# Fitting a nanobody to a helical face of a cyanobacterial protein

The site in question mixes greasy methionine, leucine and phenylalanine side chains with polar glutamines and serines, mostly on helices. A binder has to fit that uneven surface while compensating for any polar group it takes out of water. The target is a glycosyl transferase family 3 N-terminal domain-containing protein from Cyanophyceae, possibly just one domain of it, and the binder is a 126-residue nanobody.

Target sequence: MQAQAALPQLSVEQIVERIFTSRKISRADQQWLMSAMLSKDSLSPEDQTLISRLFHSLQKGTIRAVD

Starting nanobody: EVQLLESGGGLVQPGGSLRLSCAASGFTFSEYPMSWVRQAPGKGPEWVSGIDANTGRAYYADSVQGRFTISRDNSKNTLYLQMNSLRAEDTAVYYCARVDQFAYVGGGILFLFDSRGQGTLVTVSS

In silico complex, binder last:
């Protein structure tokens, strides 16, 4: 418990909505999303659906990669 | 139900080699692309390598290109990572992950993982 007190509490919804709104995905976004996927026990079905929709948009090229 | 069990980690000197294995069960292994990811102590996770389901085409992060080789044996439901010319910065817990989707992003590739194992620790220290 105390080991996580300093970490920010971001949500998948907040990150994905910002990516869709801006149409940009940063390397920090990619690392955050990968960390969330590796902590799979904490992902809800709704979050998994949002991430899947993000991948569809990336595959269609409607979101630009930035640094 | 999906189970991924990594093995082969250990302590190795710089320049050395290790071969990681991942035993898969609970799904039709041959139908899924597979990946290795790693997480160094105190760092965020880093994608290492991926291999597609049908052709066996391999993909690598720039940091490991030319040193690591991913492979799979569908008859044994096993994924492998041959790691050569190891460096201190390769120290990490290595995870085997099942891939659901992938996308090209900024000249690279991003995988969506739907399952991963508990990991195997690789320590590269002089």
């Amino acid at each position: 418990m105390q080991a996580q007190a300093a970490l920010p509490q971001l949500s998948v919804e907040q990150i994905v909505e910002r990516i869709f709104t801006s149409r940009k995905i940063s390397r920090a976004d990619q690392q955050w999303l990968m960390s969330a996927m590796l902590s799979k026990d904490s992902l809800s079905p709704e979050d998994q659906t949002l991430i899947s929709r993000l991948f569809h948009s990336l595959q269609k090229g409607t979101i630009r990669a930035v640094d | 139900e999906v189970q991924l069990l990594e093995s082969g980690g250990g302590l190795v000197q710089p320049g050395g080699s290790l071969r990681l294995s991942c035993a898969a069960s609970g799904f039709t292994f041959s139908e899924y692309p597979m990946s290795w990811v790693r997480q160094a102590p105190g760092k965020g996770p880093e994608w290492v390598s991926g291999i597609d389901a049908n052709t066996g085409r391999a993909y690598y992060a720039d940091s490991v290109q030319g040193r690591f080789t991913i492979s799979r044996d569908n008859s044994k439901n096993t994924l492998y990572l041959q790691m050569n010319s190891l460096r201190a910065e390769d120290t990490a817990v290595y995870y085997c992950a099942r891939v659901d989707q992938f996308a090209y992003v900024g000249g690279g590739i991003l995988f969506l993982f739907d399952s991963r194992g508990q990991g195997t620790l690789v320590t590269v220290s002089s």

All structures and binding outcomes here are computed, not measured. Numbering runs sequentially along each chain and follows no antibody scheme.

In the starting model, the nanobody's framework residues Val37, Pro45, Trp47 and Arg116 cover the target's Met34, Ser35 and Leu38. Its CDR3 loop reaches from the target's Gln30 and Met37 across to Phe55 and Leu58. Each round makes one or two substitutions in the current lead and is judged against it.

## The middle of CDR3

Round 1 combines A103T and L110W. Against the target, the pair makes for an essentially unchanged binder in the prediction. The binder's Ala103 lies against target Phe55 and Leu58, whereas threonine meets Leu58 and Gln59. At binder position 110, leucine touches target Gln30 and Phe55, while tryptophan leaves Phe55 and spreads over Ile25, Ser26, Arg27, Gln30, Leu58 and Ala65. The pose shifts, and neither substitution is kept.

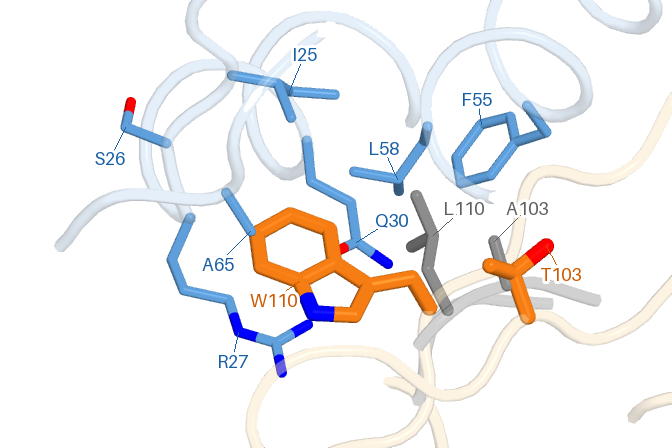
A103T and L110W, with old side chains in gray, new ones in orange, and target residues including Arg27, Gln30, Phe55 and Leu58 in blue. Throughout, dashed lines are the polar contacts of just the one model drawn; some don't hold up in repeat predictions, and the text doesn't count them.

Round 2 takes L110W alone, and the takeaway is that predicted binding holds steady. The indole finds the same broad patch, and the pose moves again. In the framework, Tyr95 replaces Val37 against target Leu38. The larger ring probably just trades one set of interactions for another of similar worth, and the starting design remains the current lead.

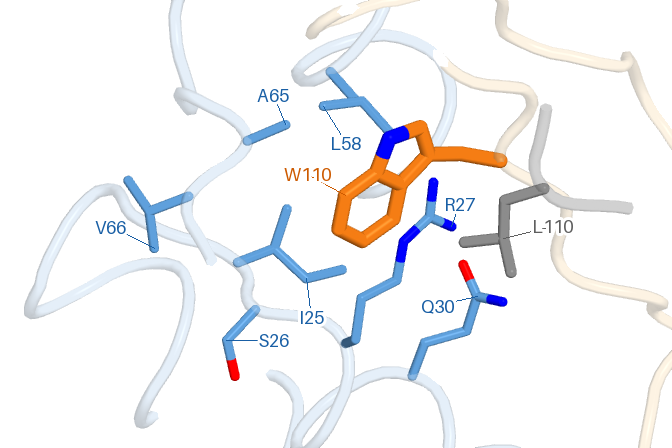
L110W beside target Ile25, Ser26, Arg27, Gln30, Leu58 and Ala65.

In round 3, G106L seems to leave modelled affinity intact. The binder's Gly106 only grazes target Ala65, and leucine finds no lasting partner. As the pose adjusts, binder Asp100 takes over from Gln101 against target Phe55, and binder Ala103 and Val105 leave target Leu58. A hydrophobic side chain with nothing to cover presumably adds little, and glycine stays.

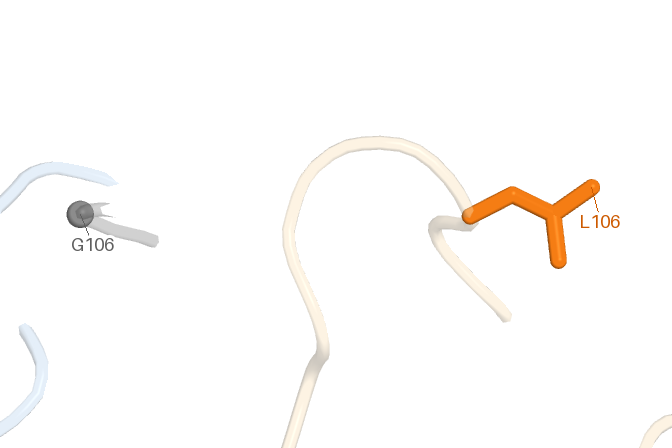
G106L, with the old binder laid onto the new pose and no target residue near enough to draw.

## CDR3 between target Met34 and Phe55

Round 4 introduces F111P, which the prediction marks as strongly affinity-enhancing. The binder's Phe111 only brushes target Met37 and Phe55, and proline is similarly peripheral to these and Met34, so its own contacts do not explain the gain. Elsewhere, binder Gln101 gains a hydrogen bond to target Gln59, binder Tyr95 meets target Leu38, and binder Phe113 replaces Leu112 on target Met37. Proline restricts the backbone and may favor a loop shape that presents its neighbors better. This variant becomes the current lead.

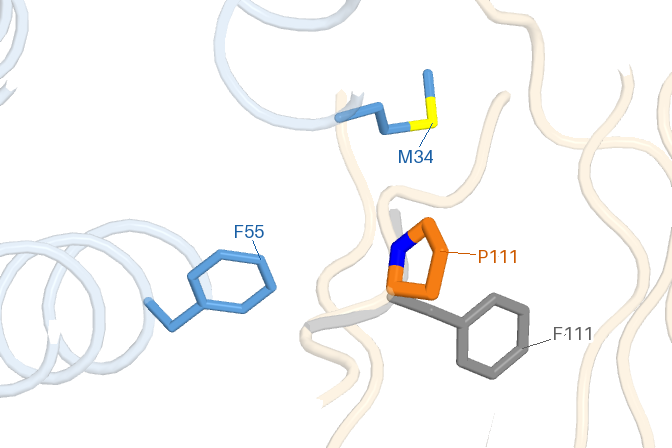
F111P with target Met34 and Phe55.

In round 5, the L112F variant is predicted to engage the target more strongly than the current lead does. The binder's Leu112 rests on target Ile51, Ser52 and Phe55. Phenylalanine keeps those partners and extends to Met37 and Gln48. The ring plausibly fills space that leucine leaves open, adding coverage without giving any up. The substitution is carried forward.

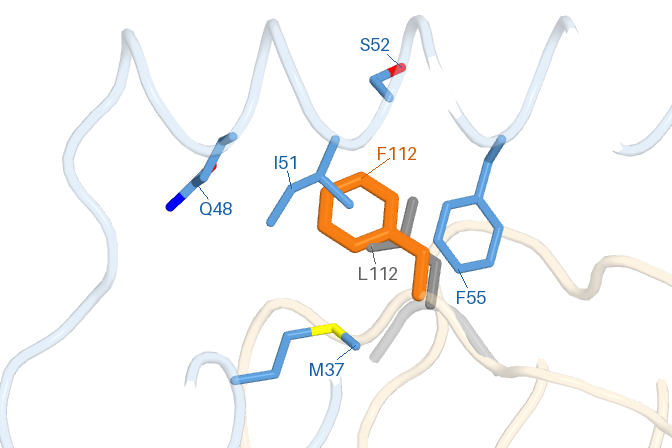
L112F among target Met37, Gln48, Ile51, Ser52 and Phe55.

Round 6 pairs Q101S with L110F, and computed affinity goes up. Shortening binder Gln101 to serine gives up its packing against target Phe55 and its hydrogen bond to Gln59, leaving only glancing contact. Binder Phe110 retains leucine's contacts with target Gln30, Met34 and Phe55, and adds Leu33 and Leu58. The extra nonpolar burial is a tempting explanation, but neither substitution is tested alone, so the credit cannot be divided. Both enter the current lead.

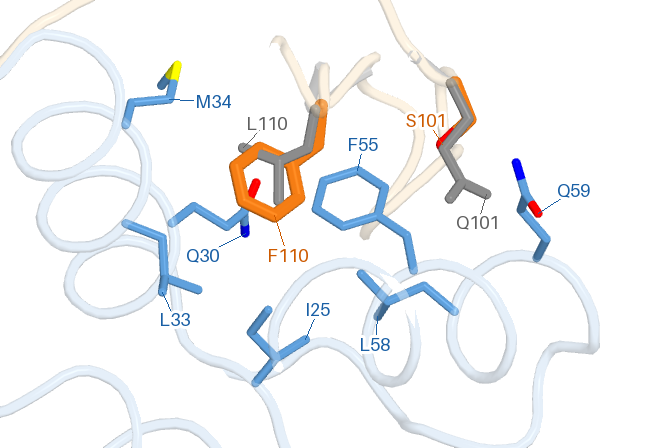
Q101S and L110F with target Gln30, Leu33, Met34, Phe55, Leu58 and Gln59.

Round 7 tries F110Q with P111I, which makes for a far worse predicted binder. In the current lead, Phe110 spans the patch just described and Pro111 rests against target Met34. The variant cannot be placed reliably on the target, so there are no new contacts to interpret. Losing the aromatic ring, the backbone restraint or both could be responsible, and the pair is dropped.

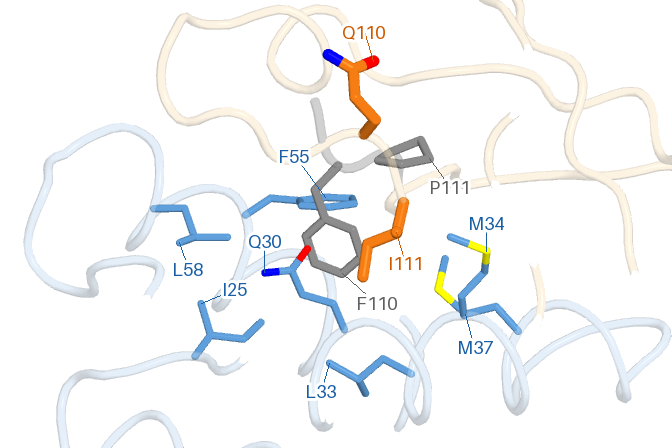
F110Q and P111I with target Gln30, Leu33, Met34, Met37, Phe55 and Leu58.

## The surface around target Leu58 and Gln59

For A103L, in round 8, the upshot is that predicted binding deteriorates sharply. Leucine keeps alanine's contacts with target Phe55 and Leu58 and adds Gln59. However, the backbone of binder Phe102 loses its hydrogen bond to target Gln59, while binder Val105 and Phe110 come away from target Leu58 and Leu33, respectively. My reading is that leucine is too bulky here and displaces the surrounding loop. Alanine is retained.

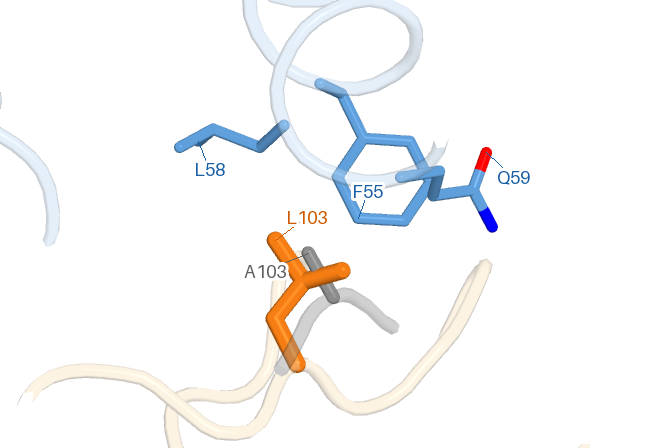
A103L against target Phe55, Leu58 and Gln59.

In round 9, A103V and F113Q together seem to diminish modelled affinity. Valine, like leucine, reaches target Gln59, and the backbone hydrogen bond from binder Phe102 again disappears. Binder Phe113 lies on target Met37 and Leu38, which glutamine only skims. Binder Asp114 and Arg116 gain hydrogen bonds to the target backbone at Leu43 and Lys40, apparently without making up the difference. Crowding at 103 and lost packing at 113 are both plausible causes, and neither substitution is kept.

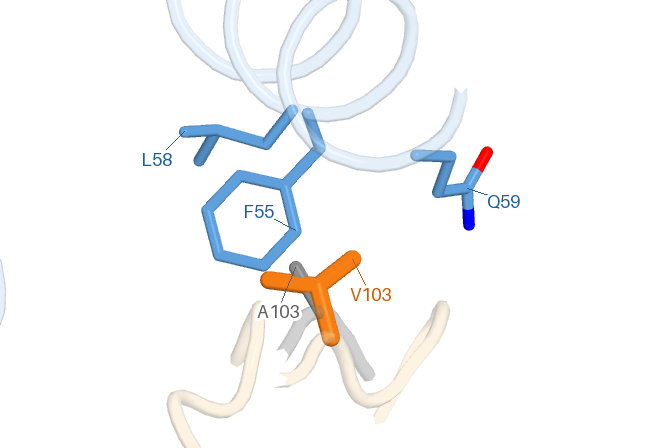
A103V beside target Phe55, Leu58 and Gln59.

Round 10 combines F102G and A103L, a pair computed to be strongly affinity-reducing. Binder Gly102 lacks the backbone hydrogen bond to target Gln59 and scarcely reaches His56. Binder Leu103 sits on target Phe55 and His56, where alanine has Phe55 and Leu58. The pose shifts, and binder Val105 and Phe110 also lose target Leu58. Whatever flexibility glycine brings, it does not rescue the leucine, and the current lead stands.

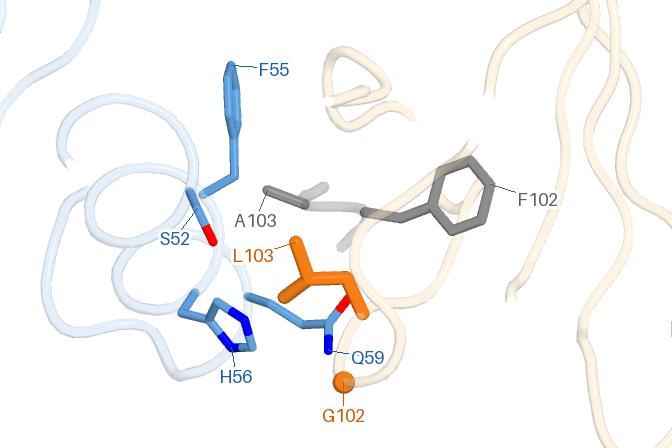
F102G and A103L, with the old binder laid onto the new pose, near target Ser52, Phe55, His56 and Gln59.

The V105W variant of round 11 is expected to engage the target far less strongly than the current lead. Tryptophan keeps valine's contacts with target Gln30 and Leu58 and adds Ala65, while binder Pro111 loses target Met34. These modest changes hardly account for so large a drop, though accommodating the indole may strain the loop. Valine stays.

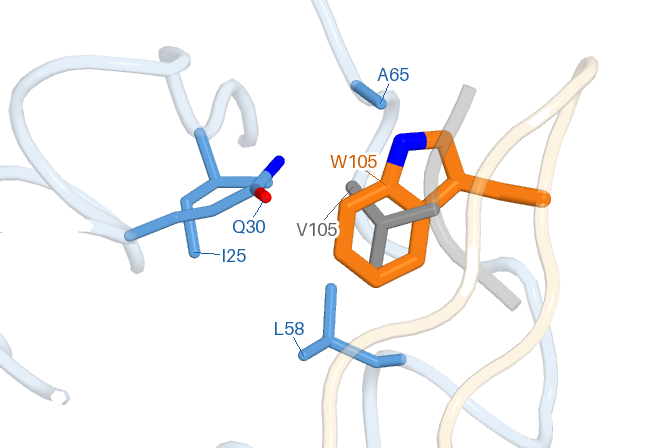
V105W with target Ile25, Gln30, Leu58 and Ala65.

## CDR3 from target Gln30 across to Ile51

Round 12 brings F102Y and F110Q, and computed affinity falls steeply. Binder Tyr102 preserves the backbone hydrogen bond to target Gln59. Binder Gln110 lies against target Gln30 and hydrogen-bonds to it, but abandons phenylalanine's other partners, Leu33, Met34, Phe55 and Leu58. I suspect that a polar contact is poor compensation for that hydrophobic patch, although a cost from the tyrosine cannot be excluded. Both substitutions are discarded.

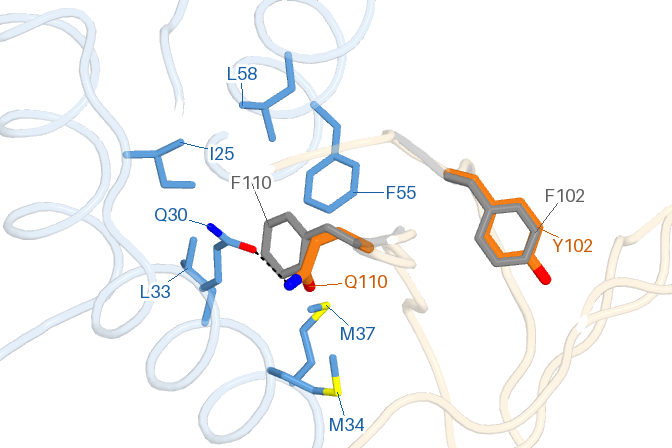
F102Y and F110Q with target Gln30, Leu33, Met34, Met37, Phe55 and Leu58.

In round 13, G108N makes for a binder with about the same predicted affinity. Neither glycine nor asparagine holds a steady contact with the target, and the rest of the interface is unchanged. The amide seems to have nothing to work with, so the current lead keeps Gly108.

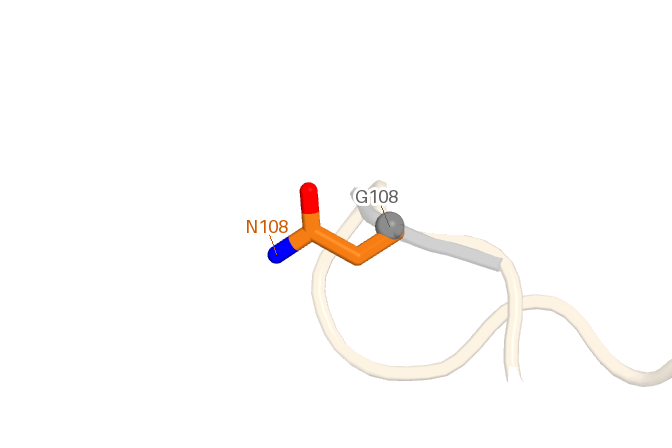
G108N, with no target residue close enough to be shown.

Round 14 tests D100L, and the takeaway is that predicted binding improves. Binder Asp100 has no stable target partner, whereas leucine settles against target Ile51. Binder Ser101 and Phe112 pick up target Phe55 and Leu54, respectively, and the backbone of binder Pro45 hydrogen-bonds to target Gln31. In exchange, binder Phe102 loses its bond to target Gln59, and binder Ala103 and Val105 leave target Leu58. Replacing a charge with a nonpolar group probably extends the hydrophobic interface enough to outweigh these losses. Leu100 joins the current lead.

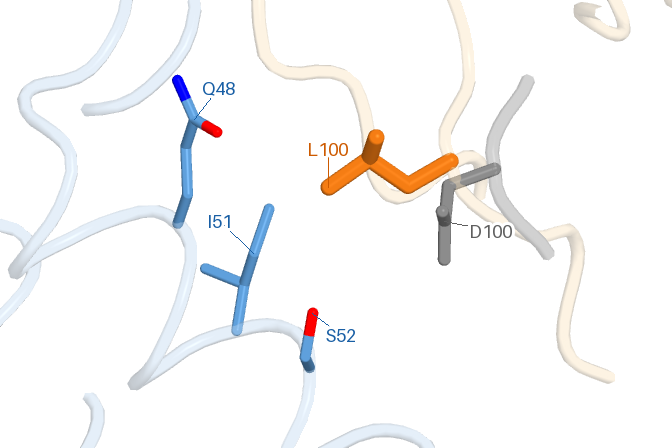
D100L next to target Gln48, Ile51 and Ser52.

In round 15, F110Y appears to diminish modelled affinity greatly. Binder Phe110 now sits against target Gln30, Leu33, Met34 and Met37. Tyrosine trades Leu33 for Phe55 and hydrogen-bonds to the target backbone at Gln30 and Met34. Although some earlier contacts return, the packing just gained by binder Leu100, Ser101 and Phe112 is lost. The only chemical difference is a hydroxyl, which may be costly to desolvate and may force the loop to reseat. Phenylalanine is retained.

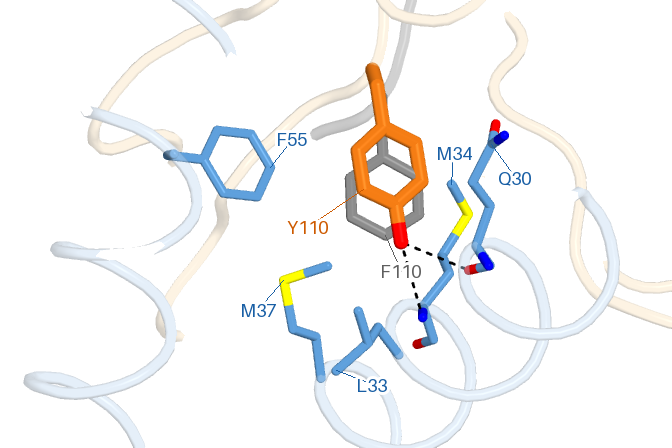
F110Y among target Gln30, Leu33, Met34, Met37 and Phe55.

Round 16 combines F112E and F113N, which the prediction marks as severely affinity-reducing. In the current lead, Phe112 covers target Ile51, Leu54, Phe55 and Leu58, and its neighbor Phe113 covers target Met34, Met37 and Leu38. No trustworthy arrangement of the complex emerges for the variant. A carboxylate and a small amide are presumably poor partners for so greasy a surface, though their effects cannot be separated. Neither is adopted.

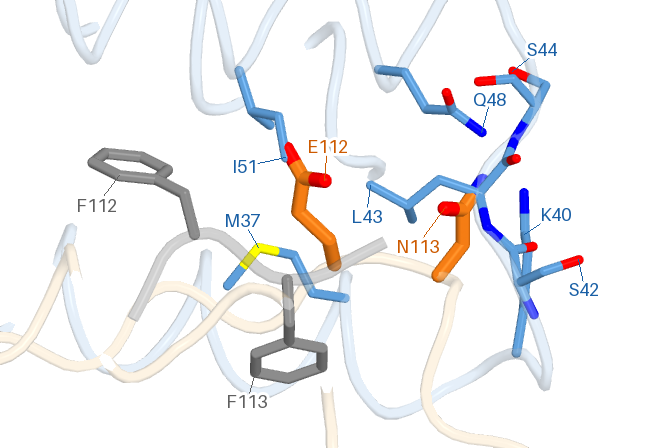
F112E and F113N, with the variant laid onto the earlier design's pose, near target Met37, Leu43, Gln48 and Ile51.

## The interface as a whole

The best design is the one from round 14, carrying D100L, Q101S, L110F, F111P and L112F. It is predicted to bind far better than the starting nanobody, and its interface is modelled with confidence.

Final nanobody: EVQLLESGGGLVQPGGSLRLSCAASGFTFSEYPMSWVRQAPGKGPEWVSGIDANTGRAYYADSVQGRFTISRDNSKNTLYLQMNSLRAEDTAVYYCARVLSFAYVGGGIFPFFDSRGQGTLVTVSS

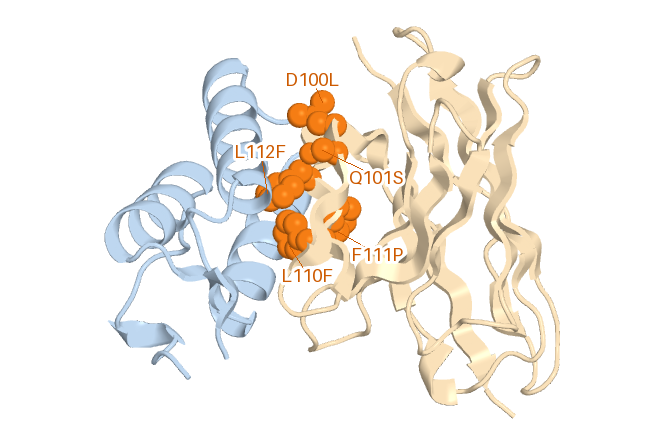
The whole final complex, with the target in pale blue, the binder in pale orange, and side chains that differ from the start as orange spheres.

The predictions favor a hydrophobic CDR3 built around phenylalanines. Binder Phe110 covers target Leu33, Met34 and Met37, binder Phe112 lies along the target helix from Ile51 to Leu58, and binder Phe113 rests on target Met34, Met37 and Leu38. Proline is preferred at binder position 111, probably for loop shape, and leucine at 100 extends the nonpolar surface onto target Ile51. Serine is accommodated at 101. Around this core, the binder's Val37, Pro45 and Tyr95 enclose target Leu38, while its Asp114 and Arg116 hydrogen-bond to the target backbone.

The predictions also favor keeping binder positions 103 and 105 small, as alanine and valine. Threonine at 103 is tolerated in the one pairing tried, but leucine there and tryptophan at 105 are costly. Tyrosine at 110 is disfavored, as is every tested combination that puts a polar side chain at 110, 112 or 113, and the larger residues tried at 106 and 108 bring nothing. In these models, an added contact or hydrogen bond is no guarantee of improvement, and the target favors nonpolar side chains that fit the space available.